The target is an ABM domain-containing protein.

Target sequence: MLTVLAEICIRPGRRNAVLRAIEELTPVVLAEEGCGSYQALIDHKAQTPWKQHSPHSIFMVEHWVSLRHLEQHQQASHMENHRAAIRDDVIDVKIFVLEPAVK

Starting nanobody, numbered sequentially along the chain: EVQVVESGGGLVQPGGSLRLSCAASGFSSGFSNLLIGWYRQAPGNQHERVAIIAIKDYTRYPDSVKGRFTISRDNAKNTGYLQMNSLKSEDTAVYYCAAKSAYDVSEEYWGQGTQVTVSS

Here is the predicted structure of the unmutated complex.
Amino acid sequence: MLTVLAEICIRPGRRNAVLRAIEELTPVVLAEEGCGSYQALIDHKAQTPWKQHSPHSIFMVEHWVSLRHLEQHQQASHMENHRAAIRDDVIDVKIFVLEPAVK
Amino acid sequence: EVQVVESGGGLVQPGGSLRLSCAASGFSSGFSNLLIGWYRQAPGNQHERVAIIAIKDYTRYPDSVKGRFTISRDNAKNTGYLQMNSLKSEDTAVYYCAAKSAYDVSEEYWGQGTQVTVSS
Repeated sequence: MLTVLAEICIRPGRRNAVLRAIEELTPVVLAEEGCGSYQALIDHKAQTPWKQHSPHSIFMVEHWVSLRHLEQHQQASHMENHRAAIRDDVIDVKIFVLEPAVK
Repeated sequence: EVQVVESGGGLVQPGGSLRLSCAASGFSSGFSNLLIGWYRQAPGNQHERVAIIAIKDYTRYPDSVKGRFTISRDNAKNTGYLQMNSLKSEDTAVYYCAAKSAYDVSEEYWGQGTQVTVSS
């Protein structure tokens, strides 16, 4: 099982629009073969000095059975359409493909 | 305790219909946050997924059953359904319901299966 963490940096004022697009996408991704989970998260409003503030970001947490399933996901037409739909709103994307390191 | 229980299987003639039920209880995620999938296995074959219903009632079907099978659910009754129409001898299999959480990969459970036999 692979874990994907991603930070999607969004133009100021556009985050809610991208969240709505992800809300429509999520059931489709969850129905893909090998999708274990697919969830968008945003920065919590807490104001503490040890917390990073990321008011213009969406964080993705995903689980995939294998690299092959993740690659099929990346090539899916609904993902191509999604990327095209949000292209002008996205400043940067950082993607980490991770595996368990401790038990 | 989590339970996934299928019912509604039986013997039917070609061209006939059956409705399978899948009762899913005990999940901590709540029923509306589950994905319900129907799988079938004929002797000598691997499991084939014939329907899935995800959150917000998004559904998918393989070409082999598209237009003949319809998955649905009733969140108030914690029950998923598979309506199977225009049944063919090739549809003869044990049908399994699988229920899994959209958000917790550890919550995935399978029923024991229900036999569907399509024969003259």

All structures and binding outcomes here are computed predictions, not measurements.

The predicted outcome of K100R, a swap in the binder's CDR3 loop, is a gain in binding. The original lysine hydrogen-bonds to the backbone of the target's C35. Arginine keeps that bond and also reaches the backbone of L30 and G36. Both side chains are positive, so the benefit probably comes from arginine's broad, flat tip, which can donate hydrogen bonds in several directions. K100R is carried forward.

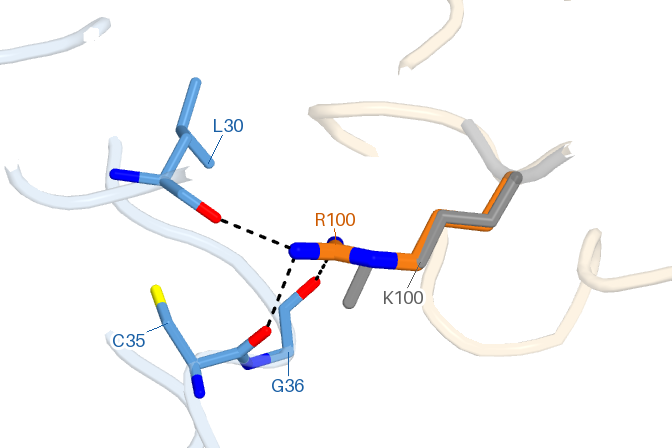
K100R, with the old side chain in gray, the new one in orange and target residues L30, C35 and G36 in blue. These views use one predicted model apiece and draw its polar contacts as dashes; a bond that most other predictions lack is treated as absent in the text.

Should Y58R be made in CDR2, recognition of the target is expected to deteriorate sharply. In the best design so far, the tyrosine lies against the target's P27, V28 and A31, a nonpolar patch on a helix. With arginine, the binder cannot be placed reliably, perhaps because a flexible, charged chain is a poor substitute for a ring there. Y58 stays.

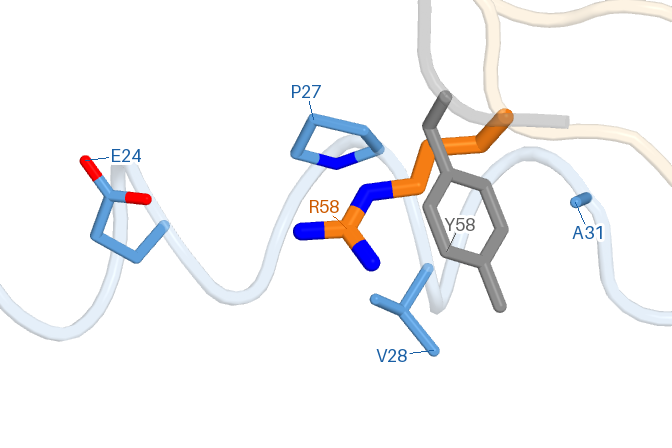
Y58R beside target residues E24, P27, V28 and A31.

For the A102Y variant, the predicted strength of binding shrinks. This CDR3 position touches the target's L30 whether it holds alanine or tyrosine. The much larger ring finds no new partner, which suggests that the site has little use for extra bulk. The alanine is kept.

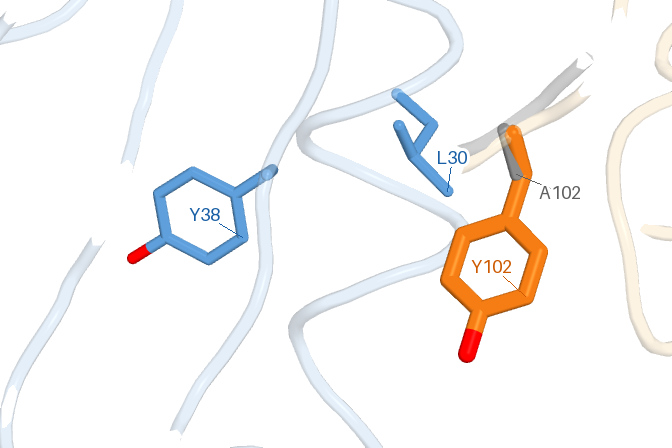
A102Y with target residues L30 and Y38.

With I55T in CDR2, modelled binding holds about steady. Isoleucine rests on the target's P27 and L30, while the smaller, more polar threonine reaches only L30. The lost proline contact seems to cost little, but the swap brings no advantage and is not adopted.

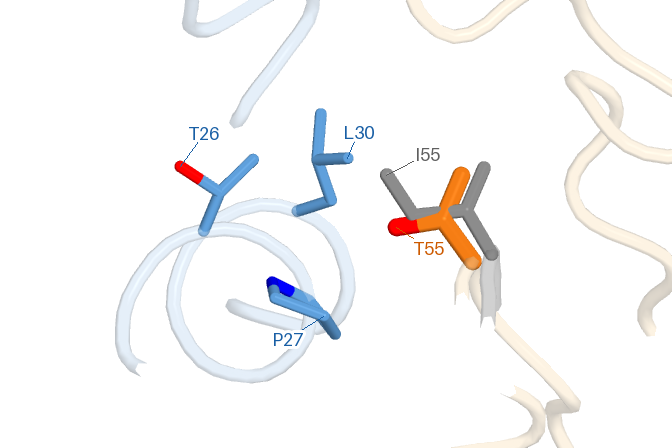
I55T near target residues T26, P27 and L30.

The A54T form of the binder is predicted to grip the target more tightly. Alanine at this CDR2 position touches only the target's P27. Threonine hydrogen-bonds to that residue's backbone and nestles against L30 and A31, while the binder's neighboring I55 picks up a contact with the target's T26. Having both a hydroxyl and a methyl group likely suits threonine to a spot where exposed backbone sits among nonpolar side chains. A54T joins K100R in the best design so far.

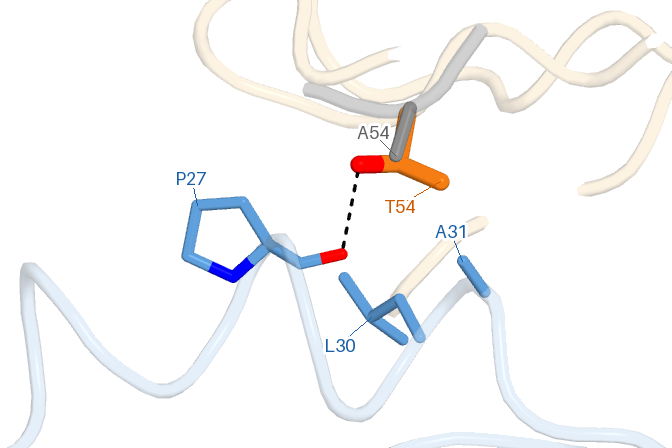
A54T among target residues P27, L30 and A31.

After Y58D, the binder is expected to hold on far more loosely than the best design so far does. No dependable bound arrangement emerges. Aspartate is short and negatively charged, so it probably cannot cover the target's P27, V28 and A31 as tyrosine does, and shielding its charge from water would be costly. The swap is dropped.

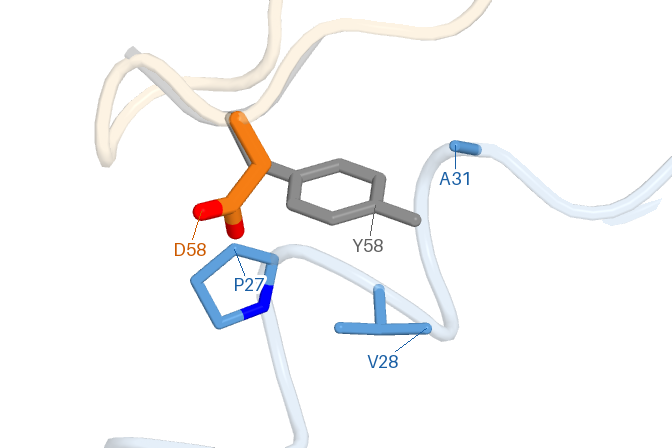
Y58D laid onto the earlier design's pose, with target residues P27, V28 and A31.

The computed outcome of pairing I52V with Y58I is a large loss of binding. In the binder's CDR2, I52 normally meets the target's A31, which Y58 also covers along with P27 and V28. Both replacements are hydrophobic but smaller, and the binder's position becomes uncertain. Thinner packing against the helix is a plausible cause, though neither swap can be blamed individually. Neither is kept.

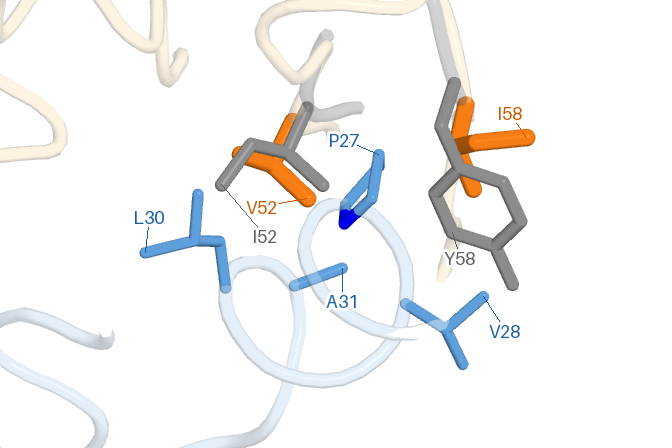
I52V and Y58I with target residues P27, V28, L30 and A31.

Should T54E and Y58H be made together, predicted recognition deteriorates badly, leaving no trustworthy picture of the complex. Glutamate lacks the hydroxyl that lets T54 bond to the backbone of the target's P27, and it brings a charge close to L30 and A31. Histidine offers the nonpolar patch a smaller, more polar ring. Either could do the damage, and both are set aside.

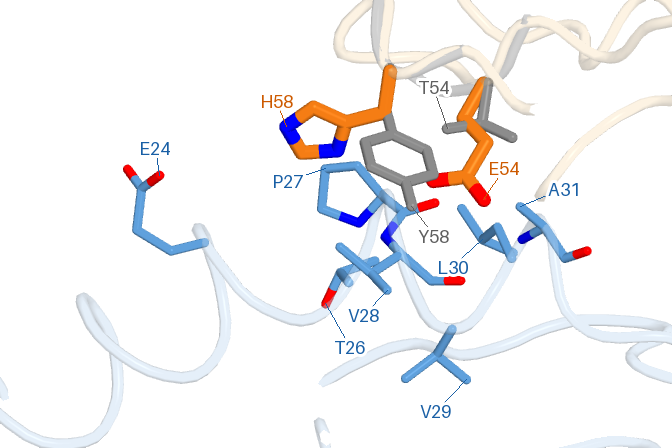
T54E and Y58H laid onto the earlier design's pose, with target residues including P27, V28, L30 and A31.

For the variant combining I52T and K56Q, computed binding strength falls steeply. In the best design so far, I52 touches the target's A31, while K56, also in CDR2, leans on P27 and forms a salt bridge with E24. The swaps make one position more polar and strip the charge from the other. Both could matter, but the variant has no convincing placement to inspect, and it goes no further.

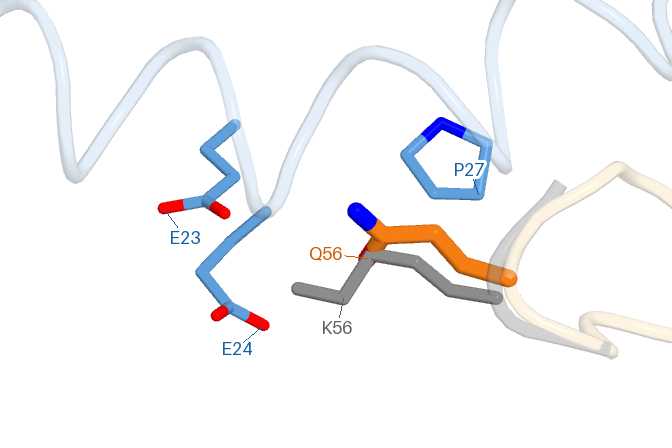
K56Q laid onto the earlier design's pose, near target residues E23, E24 and P27.

With R100M, predicted binding weakens greatly, and it is no longer clear how the binder sits. Methionine is long and flexible, but its side chain cannot donate the hydrogen bonds that arginine makes to the backbone of the target's L30, C35 and G36. This position apparently needs hydrogen-bond donors as well as reach, so R100 remains.

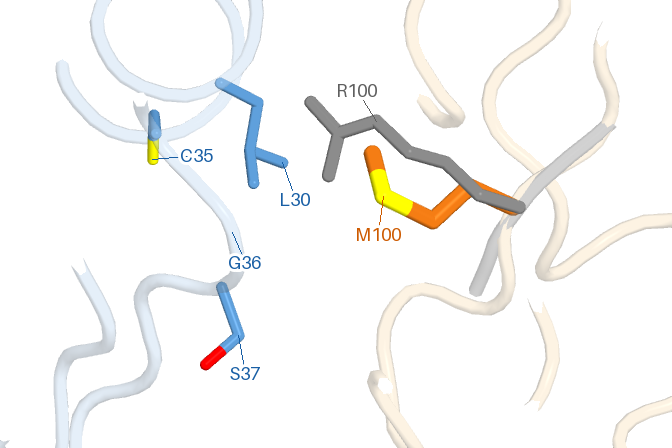
R100M laid onto the earlier design's pose, with target residues L30, C35, G36 and S37.

The form carrying Y58V and Y103H is modelled to grip much less tightly. Valine keeps contact with the target's P27 but gives up V28 and A31, whereas histidine in CDR3 still meets Q39, as Y103 did. Elsewhere, the binder's I55 leaves the target's T26, and R100 loses its hydrogen bond to L30. A new salt bridge from the binder's R49 to the target's E33, and packing of R100 against G36, evidently do not compensate. The contacts cast more suspicion on Y58V, although this pair alone cannot settle the matter. Both tyrosines stay.

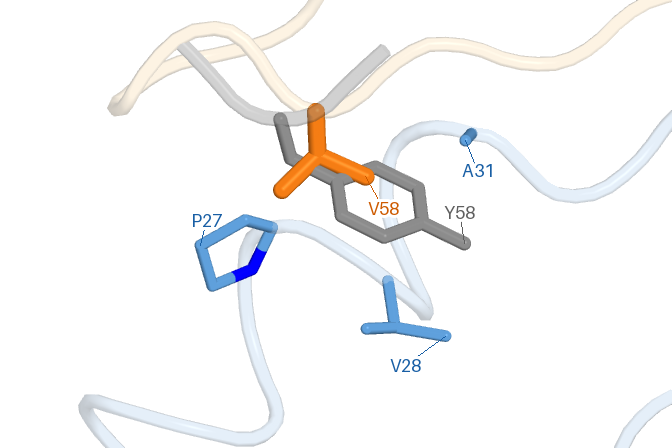
Y58V facing target residues P27, V28 and A31.

After A102V, the predicted hold on the target is far looser than that of the best design so far. Alanine fits against the target's L30, but the valine variant yields no reliable complex. Since tyrosine also fared worse here, a reasonable reading is that space is tight, and that branching close to the backbone is especially awkward. A102 is retained.

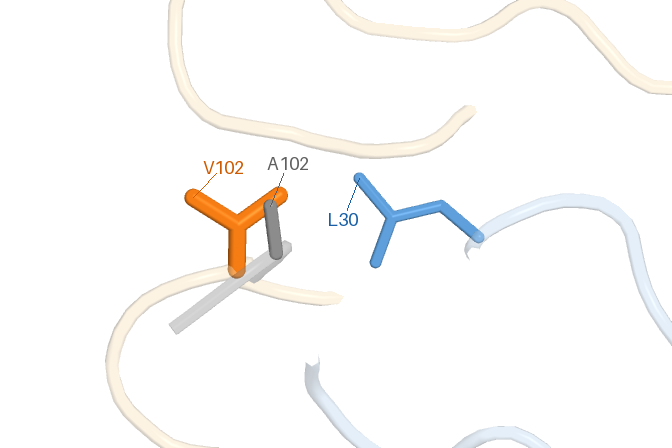
A102V laid onto the earlier design's pose, beside target residue L30.

The expected outcome of I55L together with R60L, both in CDR2, is a heavy loss of binding. Before the swaps, I55 lies along the target's T26, P27 and L30, and R60 touches A31. Afterward, the binder's placement is too doubtful to read. The altered branching at 55, the lost charge at 60 or both may be responsible, and the pair is discarded.

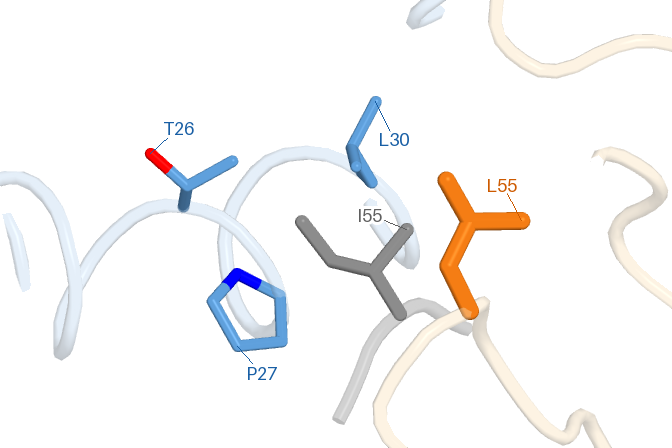
I55L with target residues T26, P27 and L30.

Should Y58V be made alone, recognition is again predicted to deteriorate severely, so this swap is harmful even without Y103H. Valine reaches the target's P27 and V28 but not A31, and the binder's I55 once more slips off the target's T26. Being hydrophobic does not appear to be enough at 58, where the breadth of the tyrosine ring probably counts. The best design so far is unchanged.

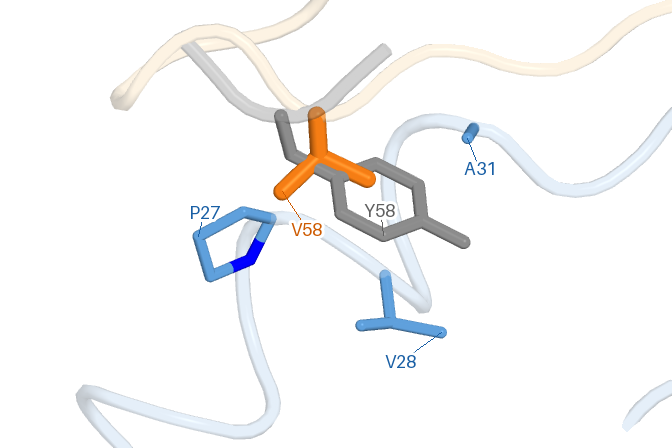
Y58V as a single swap, with target residues P27, V28 and A31.

For the I55V variant, modelled binding strength persists at about the same level. Valine, one carbon smaller, lets go of the target's T26 while staying against P27 and L30. That suggests the T26 contact contributes little by itself. With nothing gained, isoleucine stays.

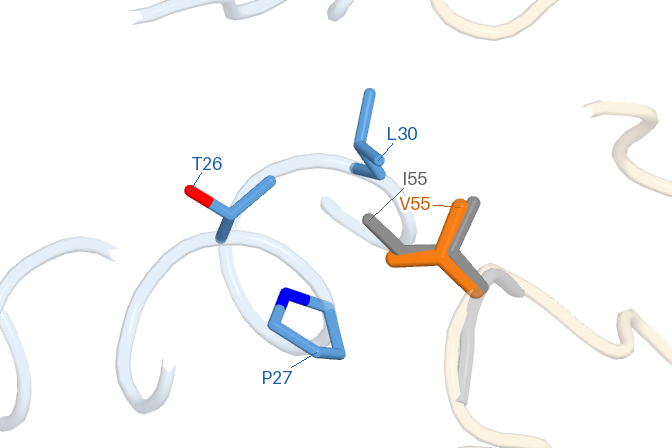
I55V next to target residues T26, P27 and L30.

With I55T, now tried alongside T54, predicted binding again holds roughly steady. Threonine loses the target's T26 and P27 and retains only L30. Isoleucine, valine and threonine all branch at the first side-chain carbon and all reach L30, which may be why they are nearly interchangeable here. The swap is not carried forward.

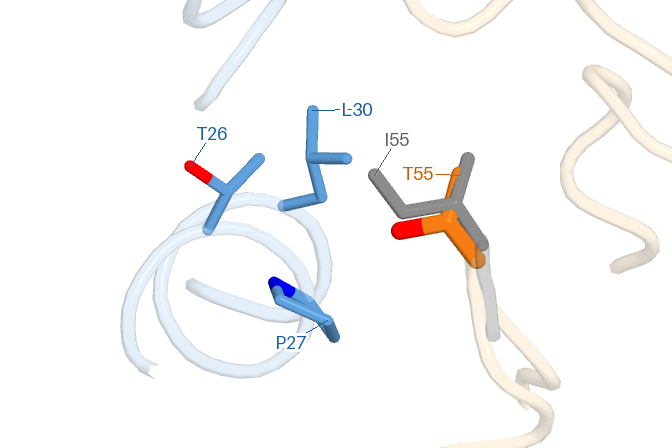
I55T in the T54-containing binder, with target residues T26, P27 and L30.

The form with L35V in CDR1 and R60K in CDR2 is predicted to grip the target more tightly. Each smaller side chain keeps its partner on the target, L30 for V35 and A31 for K60. The new contacts appear in CDR3: the backbone of A102 hydrogen-bonds to the backbone of the target's Y38, and V105 meets the target's M1. Trimming the side chains may let the binder settle slightly differently, but the credit cannot be divided between the swaps. Both are kept.

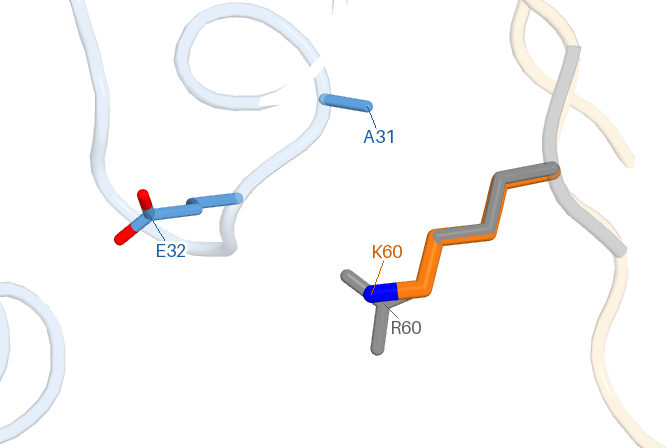
R60K beside target residues A31 and E32.

The best design overall carries L35V, A54T, R60K and K100R. It is predicted to bind far better than the starting nanobody, and its interface is modelled with confidence.

Final sequence: EVQVVESGGGLVQPGGSLRLSCAASGFSSGFSNLVIGWYRQAPGNQHERVAIITIKDYTKYPDSVKGRFTISRDNAKNTGYLQMNSLKSEDTAVYYCAARSAYDVSEEYWGQGTQVTVSS

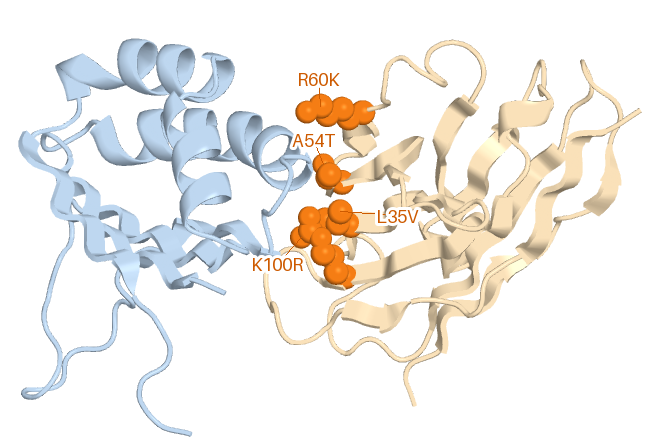
The whole final complex, with the target in pale blue, the binder in pale orange and the side chains changed by L35V, A54T, R60K and K100R as orange spheres.

Against this target, the predictions favor a binder that covers the nonpolar helical patch of P27, V28, L30 and A31 while hydrogen-bonding to nearby backbone. In the binder's CDR2, that means a broad tyrosine ring at 58 and a threonine at 54, which can both pack and donate a hydrogen bond. Position 55 is more forgiving, accepting isoleucine, valine or threonine. In CDR3, the preference is for arginine at 100, to engage the backbone of the target's L30, C35 and G36, and for a small alanine at 102.

The binder's V35 and K60 are favored as a pair. Its I52 and K56 are sensible to keep, with the lysine forming a salt bridge to the target's E23 in the final model, though each was changed only alongside another swap. The clearest things to avoid, according to the predictions, are replacing Y58 with a smaller or charged residue, removing the hydrogen-bond donors at 100, and adding bulk at 102.